Mutations in a minibinder against an F5/8 type C domain-containing protein

The target is an F5/8 type C domain-containing protein from Agaricomycetes, or possibly one domain of it.

Target sequence: MVNEGLVSLIDSGTILKVSSTLDKSTGKKHLVDGSQETCWTSQQGLPQFVQINFTEKTVLPKRISLTFQGGFVGTSCKVLAVSSTSNDPKNWQPFTAIYPENVNRQQTFDLSYDAETWEKGITSLKLVFEESSDFFGRITIYDLKLEGTVVQTE

Starting binder sequence: NPPPKDFKLPPRRLARSPEDNYRFFLEGLRQMIAQGYTLAEAEELLRRTLARVEALYQAGVLTPEQYEAYRAWKLRQYADFEAEYRRRHGDQ

In silico complex, binder last:
Amino acid sequence: MVNEGLVSLIDSGTILKVSSTLDKSTGKKHLVDGSQETCWTSQQGLPQFVQINFTEKTVLPKRISLTFQGGFVGTSCKVLAVSSTSNDPKNWQPFTAIYPENVNRQQTFDLSYDAETWEKGITSLKLVFEESSDFFGRITIYDLKLEGTVVQTE
Amino acid sequence: NPPPKDFKLPPRRLARSPEDNYRFFLEGLRQMIAQGYTLAEAEELLRRTLARVEALYQAGVLTPEQYEAYRAWKLRQYADFEAEYRRRHGDQ
């Protein structure tokens, strides 16, 4: 059941970009700083996104874990990726989708995508939240973990 | 002499009770109204978000129970916005 060999895909070289930030105390660094007391919070409006660039490596993500603030949950999330074979770093293609519940507890999703299409791996992943449990489209995330494998290049 | 206030707002993650979540939601509504968000804009937002919930249901992503719960939640949020808007603008 558990996929042996999964590693964290987020490290010190990973570059995060977000659509918006409510204020300086809720910046993007809090997505991955390991603190359960700090968070990223978007401004109002939809869609909101979190973009992850895997600097200097090509990966196959398998599992994502998200801890939201209940009431500010991204409840419909398109997951886009850029293939390692693409010449355009902005060539976002549909990878999968997830539908987080409006709860405070950590939620883990096994990512389901076409293995043949993505076998060469990806260089970037983008979570595009198109709905929120907040009427005004705000999203608050305390923690984001992404696990998978690093694709070995020949 | 009253004691000094060592007031600290709880961290957002620790604000897990329904009362705390609702308090943050209401503060957000007040901020949007203070920034000039109108009933017409809120009605349009409701229309768009209900259409998206419907699309997820038609796509088989939501169960009938989830569909009704999400729809009811969006309608409740709009009703709360309208009530707060009218309270601030004196029912005019």

All structures here are predicted, and the binding outcomes are computed from their interfaces rather than measured.

1. Does p.Arg52Lys/p.Tyr78Ile in the binder strengthen or weaken the complex with the target? It greatly weakens the predicted complex. In the starting design, which remains the baseline, Arg52 in binder helix 2 forms a salt bridge with target Glu131 and a hydrogen bond to the Glu130 backbone, while Tyr78 in helix 3 rests against target Phe135. The mutant cannot be placed reliably on the target. Lysine keeps the charge but may not reproduce arginine's hydrogen bonding, although the two mutations' effects cannot be separated.

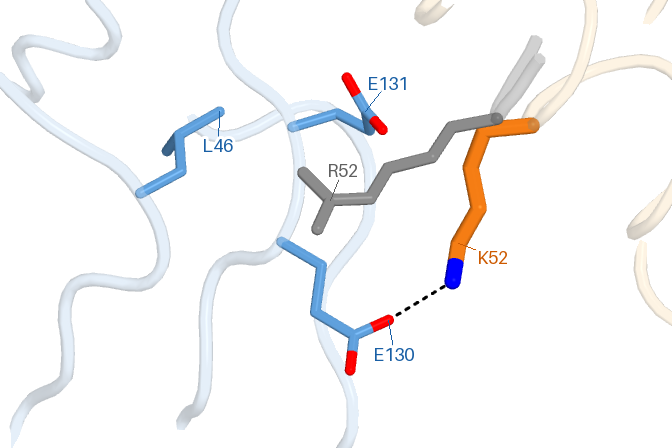
The p.Arg52Lys site, with the old side chain in gray, the new one in orange, and target Leu46, Glu130 and Glu131 in blue. The close-ups each come from a single predicted structure, whose polar contacts are dashed; the text counts only contacts that most of the models share.

2. Would the binder bind better or worse after p.Ala42Ile? Worse, according to the prediction. Ala42 in binder helix 2 only grazes target Phe135, and with isoleucine there is no dependable model of the complex. A larger, branched side chain may crowd the space that the target's ring occupies.

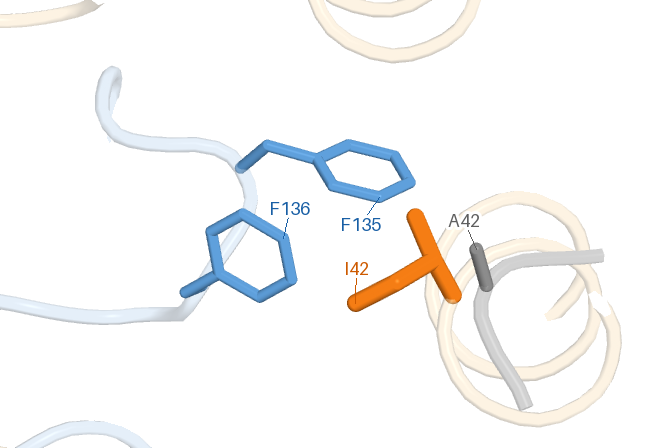
The p.Ala42Ile mutant laid onto the baseline's pose, with target Phe135 and Phe136.

3. How does p.Leu45Tyr/p.Lys74Asp change affinity for the target? It lowers predicted affinity sharply. Binder Leu45, in helix 2, lies against target Phe135 and Phe136. Binder Lys74, in helix 3, forms a salt bridge with target Glu131 and a hydrogen bond to the Ser132 backbone. The mutant's placement is uncertain, but aspartate could repel Glu131, and tyrosine could be too bulky beside the rings.

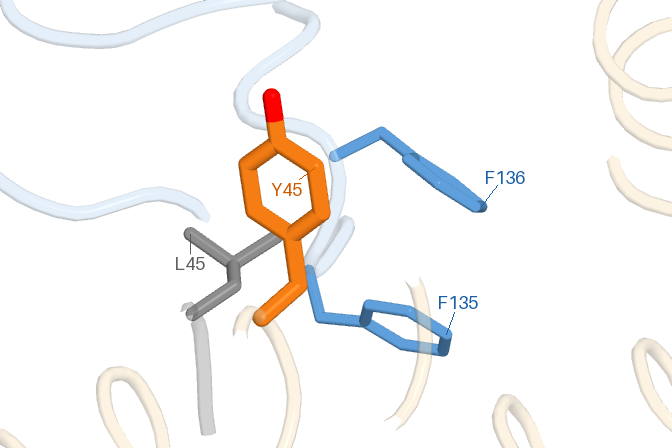
The p.Leu45Tyr site with target Phe135 and Phe136.

4. Suppose p.Tyr78Ala were present. Would this design become a poorer binder of the target? No, it is predicted to be about as good as before. Alanine still touches target Phe135, as tyrosine does, though binder Phe24 loses contact with target Phe72. The large ring at position 78 therefore seems dispensable here. The baseline stays as it is.

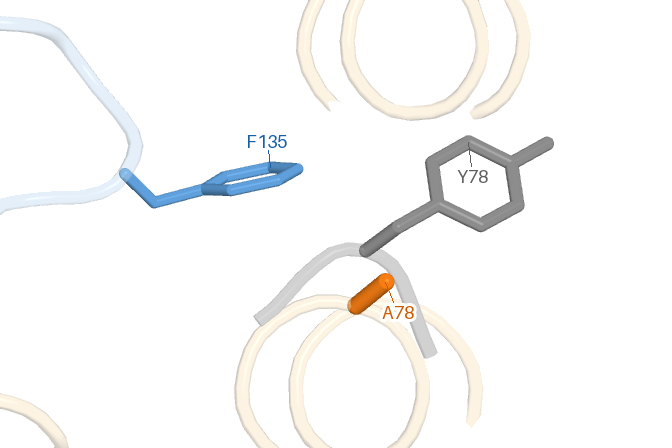
The p.Tyr78Ala site beside target Phe135.

5. Does p.Val61Asn/p.Gln77Glu strengthen or weaken the complex? It weakens the modelled complex. Val61, in a binder loop, sits against target Tyr99. Gln77, in binder helix 3, touches target Phe135 and hydrogen-bonds to the backbone of Ser133 and Phe135. No trustworthy arrangement emerges for the mutant. Glutamate cannot donate hydrogen bonds as glutamine does, and asparagine is a more polar neighbor for Tyr99, so either could contribute.

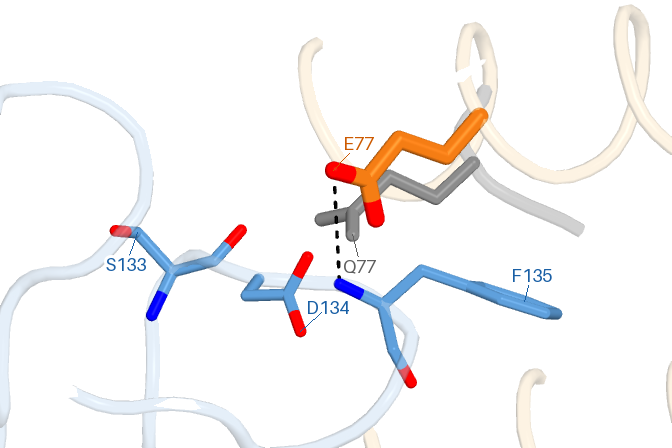
The p.Gln77Glu site with target Ser133, Asp134 and Phe135.

6. Would the binder bind better or worse after p.Ala42Val? Worse, the prediction says. Alanine's light touch on target Phe135 again gives way to an uncertain complex. With both valine and isoleucine disfavored, binder position 42 may have little spare room, or helix 2 may tolerate beta-branched residues poorly.

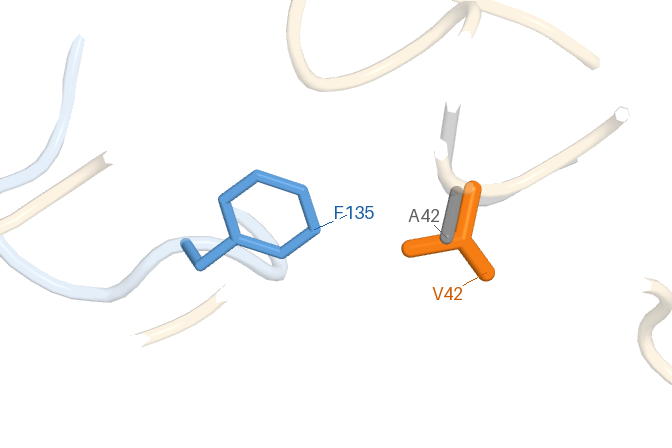
The p.Ala42Val site beside target Phe135.

7. How does p.Arg12Pro change affinity for the target? It raises predicted affinity, and this mutant becomes the baseline. Arg12, in the binder's N-terminal loop, leans on target Tyr142, whereas proline meets target Thr26, Cys39 and Thr41. Binder Leu9 now touches target Arg138, the binder's Arg13 backbone hydrogen-bonds to target Gln69, and binder Asn21 bonds to the target's Gly70 backbone. Binder Met32 leaves target Gln44. Proline's rigidity may favor a loop shape that fits this surface.

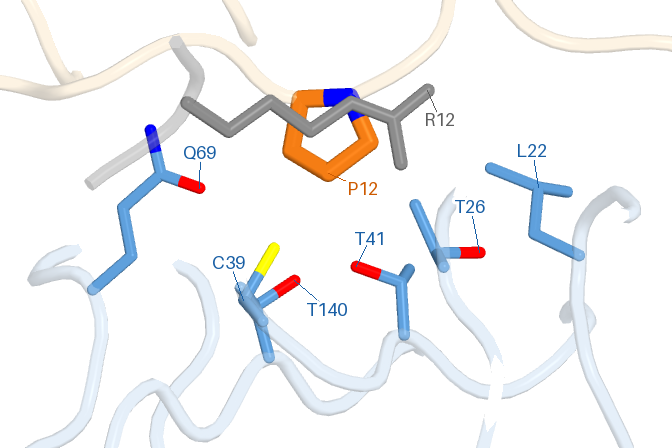
The p.Arg12Pro site, with the old binder laid onto the new pose, among target residues including Thr26, Cys39 and Thr41.

8. Suppose p.Lys74Tyr were present. Would this design become a poorer binder? Yes, it is expected to be a much poorer one. Tyrosine removes the positively charged group that pairs with target Glu131 and bonds to the Ser132 backbone, and the binder no longer docks convincingly. This single mutation suggests that binder Lys74 matters for its charge, its slender shape or both.

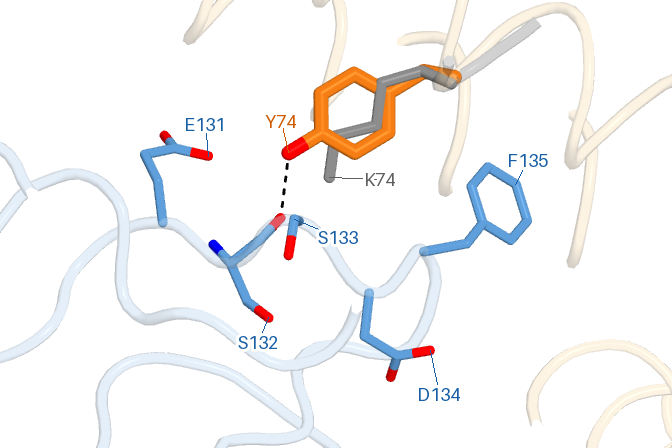
The p.Lys74Tyr site with target residues Glu131 through Phe135.

9. Does p.Leu14Ala/p.Tyr78Phe strengthen or weaken the complex? It greatly strengthens the predicted complex, and both mutations join p.Arg12Pro in the baseline. Binder loop residue Leu14 touches target Glu37 and Tyr142, while alanine has no lasting contact. Binder Phe78 keeps tyrosine's contact with target Phe135. Elsewhere, binder Pro18 settles against target Gly70 and Asn102, and the binder's Ser17 backbone bonds to target Asn104, while binder Pro12 and Asn21 lose their packing against target Thr26 and Gly70, respectively. Trimming leucine may let the loop and the start of helix 1 reseat, but neither mutation can be credited alone.

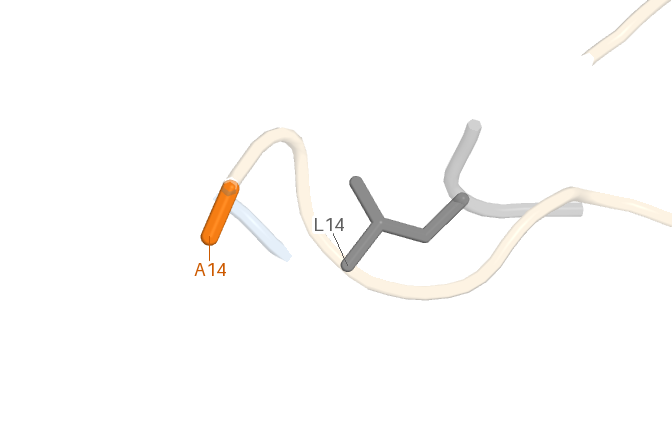
The p.Leu14Ala site, with the old binder laid onto the new pose and no target residue close enough to draw.

10. Would the binder bind better or worse after p.Pro18Tyr/p.Thr49His? Worse, as modelled. Pro18, in binder helix 1, fits against target Gly70, Asn102 and Val103, whereas tyrosine engages only Asn102, adding a hydrogen bond. In binder helix 2, His49 keeps threonine's hydrogen bond to target Glu131, and also touches Phe135 and bonds to its backbone. Binder Ser17 loses its bond to target Asn104. Losing proline's fit may outweigh the additions, but the contacts give no clear explanation.

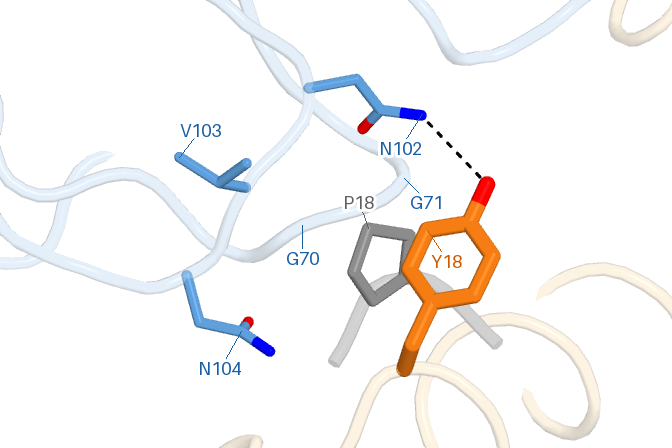
The p.Pro18Tyr site with target Gly70, Gly71, Asn102, Val103 and Asn104.

11. How does p.Pro18Leu/p.Lys74His change affinity for the target? It lowers computed affinity steeply. The mutations remove both the proline beside target Gly70 and Asn102 and the lysine paired with target Glu131, leaving the binder's placement unresolved. Histidine is shorter than lysine and mostly uncharged, so it probably cannot keep the salt bridge. That fits the aspartate and tyrosine mutants at position 74, though Leu18 may share the blame.

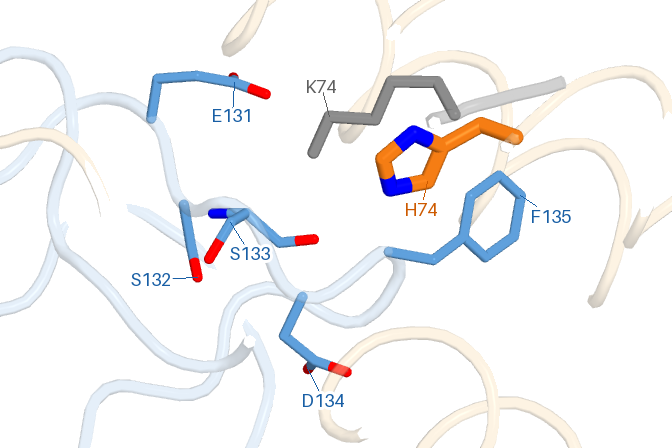
The p.Lys74His site, with the mutant laid onto the baseline's pose beside target Glu131 through Phe135.

12. Suppose p.Leu29Asn/p.Tyr37Asn were present. Would this design become a poorer binder? Yes, a far poorer one in the prediction. Binder Leu29, in helix 1, and Tyr37, in the following loop, both press against target Phe136. Asn37 still touches that ring, but Asn29 instead hydrogen-bonds to target Arg138. The binder shifts, and its Pro18 leaves target Gly70 and Asn102. Small polar amides probably shelter Phe136 poorly.

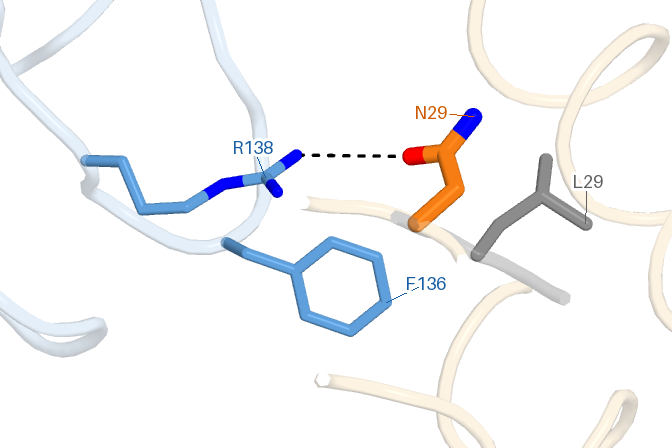
The p.Leu29Asn site with target Phe136 and Arg138.

13. Does p.Phe7Asp strengthen or weaken the complex? It weakens the predicted complex severely. Neither residue at this binder loop position holds a consistent contact with the target, so direct contacts do not explain the result. The binder shifts, loosening its Ser17 and Pro18 from target Gly70, Asn102 and Asn104. Phenylalanine may help organize the binder's own loop in a way that a charged residue cannot.

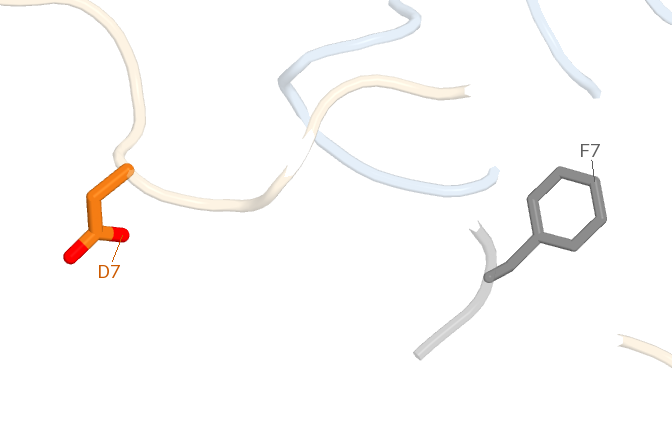
The p.Phe7Asp site, with the old binder laid onto the new pose and no target residue near enough to show.

14. Would the binder bind better or worse after p.Val61Ser? Much worse, by prediction. Serine keeps valine's contact with target Tyr99 and even adds a hydrogen bond to it, yet binder Ser17 and Pro18 again lose contacts with target Gly70, Asn102 and Asn104. The aromatic ring seems to prefer a nonpolar partner, which also fits the earlier mutant containing p.Val61Asn.

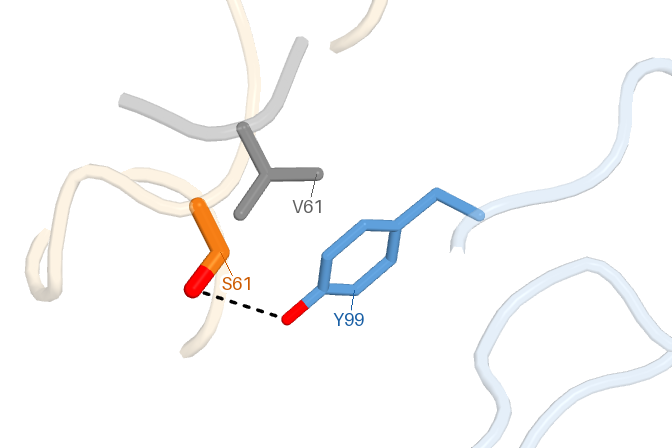
The p.Val61Ser site beside target Tyr99.

15. How does p.Pro12Lys/p.Tyr37His change affinity for the target? It is predicted to lower it substantially. In this baseline, binder Pro12 has no persistent target contact, while binder Tyr37 lies against target Phe136. The mutant complex is too uncertain to read. Lysine may loosen a loop that proline restrains, and histidine may cover Phe136 less well, but their separate effects are unknown.

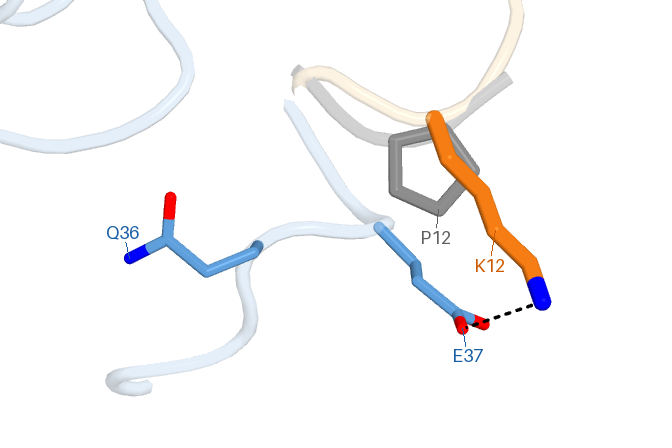
The p.Pro12Lys site with target Gln36 and Glu37.

16. Suppose p.Trp73Gln/p.Phe78Ser were present. Would this design become a poorer binder? Yes, its predicted binding is far poorer. In binder helix 3, Trp73 rests on target Ser133 and hydrogen-bonds to its backbone, whereas glutamine only brushes target Ser133 and Asn102. Binder Ser78 still reaches target Phe135, but binder Ser17 and Pro18 lose contacts. Since alanine is tolerated at position 78 in the starting design, losing tryptophan is the likelier cause, though it is not tested alone.

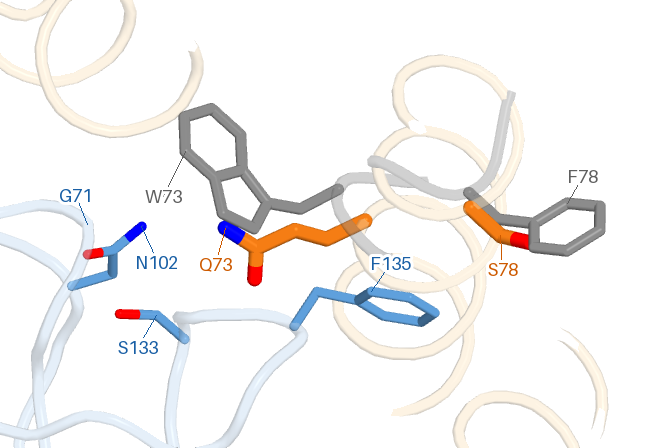
The p.Trp73Gln/p.Phe78Ser sites with target Gly71, Asn102, Ser133 and Phe135.

17. Does p.Leu29Asp strengthen or weaken the complex? It greatly weakens the modelled complex. Binder Leu29 sits against target Phe136, which aspartate hardly reaches, and binder Ser17 and Pro18 lose contacts once more. A short, charged side chain is probably costly to bury beside this ring. Together with the mutant containing p.Leu29Asn, this points to a need for hydrophobic bulk at position 29.

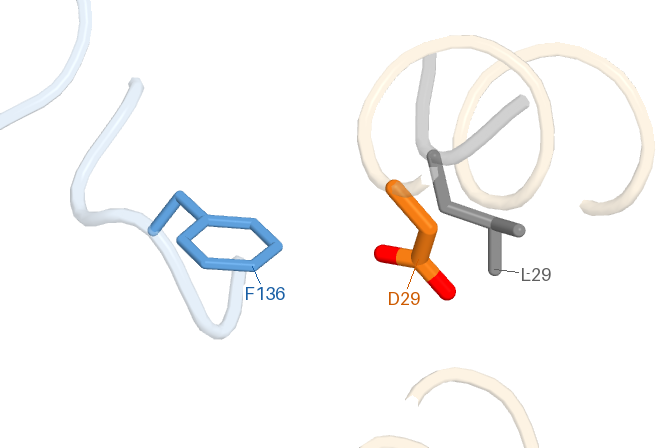
The p.Leu29Asp site beside target Phe136.

18. Would the binder bind better or worse after p.Tyr70Arg? Better, according to the prediction, and the mutation is kept. Tyr70, in binder helix 3, only skims target Thr75, Pro100, Glu101 and Asn102. Arginine lies against Thr75 and hydrogen-bonds to the backbone of Thr75 and Pro100. Its long reach and donor groups likely suit these carbonyls, outweighing the lost contacts of binder Ser17 with target Asn104 and binder Leu56 with target Ser76.

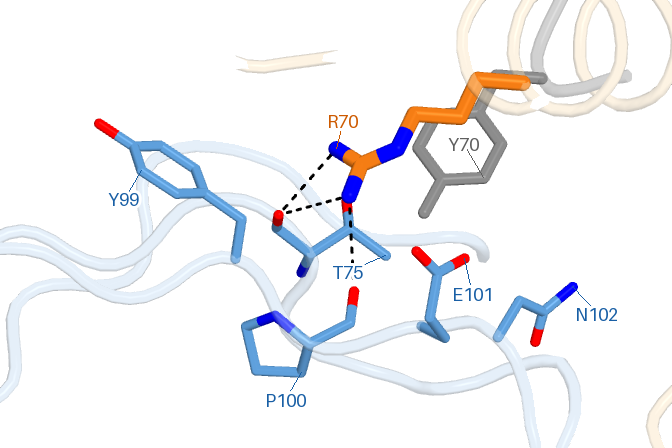
The p.Tyr70Arg site with target Thr75 and Tyr99 through Asn102.

The best design overall carries p.Arg12Pro/p.Leu14Ala/p.Tyr70Arg/p.Tyr78Phe. It is predicted to bind far better than the starting design, and its interface is modelled with confidence.

Final binder sequence: NPPPKDFKLPPPRAARSPEDNYRFFLEGLRQMIAQGYTLAEAEELLRRTLARVEALYQAGVLTPEQYEARRAWKLRQFADFEAEYRRRHGDQ

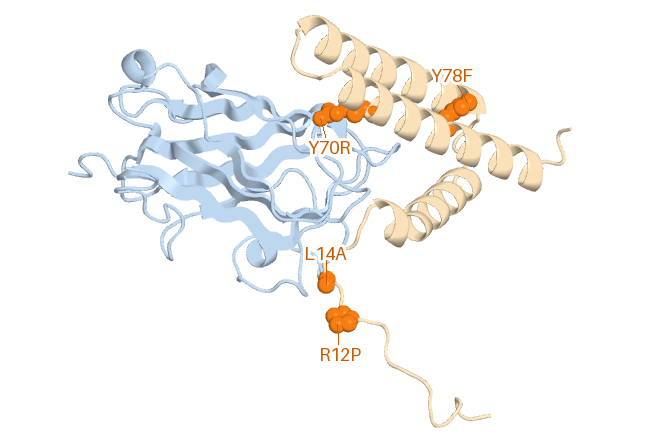
The whole final complex, with the target in pale blue, the binder in pale orange, and side chains that differ from the start as orange spheres.

What does this target want from a binder? The predictions favor a hydrophobic cradle around target Phe135 and Phe136, formed by binder Phe25, Leu29, Met32, Tyr37, Leu45, Leu46, Phe78 and Phe81. Leucine at position 29 and a small alanine nearby at 42 appear important, while position 78 is more forgiving. Target Tyr99 is likewise met by nonpolar residues, binder Leu56 and Val61.

Around that core, the predictions favor positive charges and hydrogen-bond donors. Binder Arg52 and Lys74 pair with target Glu131, binder Trp73 and Gln77 bond to the target backbone around Ser133, and binder Arg70 reaches the backbone of target Thr75 and Pro100. Toward the binder's N-terminus, the favored design has Phe7, Pro12 and Ala14, which may act through loop shape, and Pro18 seated against target Gly70 and Asn102.

The predictions disfavor beta-branched residues at binder position 42, polar or charged replacements at 29 and 61, aspartate at 7, and every tested replacement of Lys74. An added hydrogen bond does not by itself improve predicted binding, particularly where it costs a nonpolar side chain beside one of the target's aromatic rings.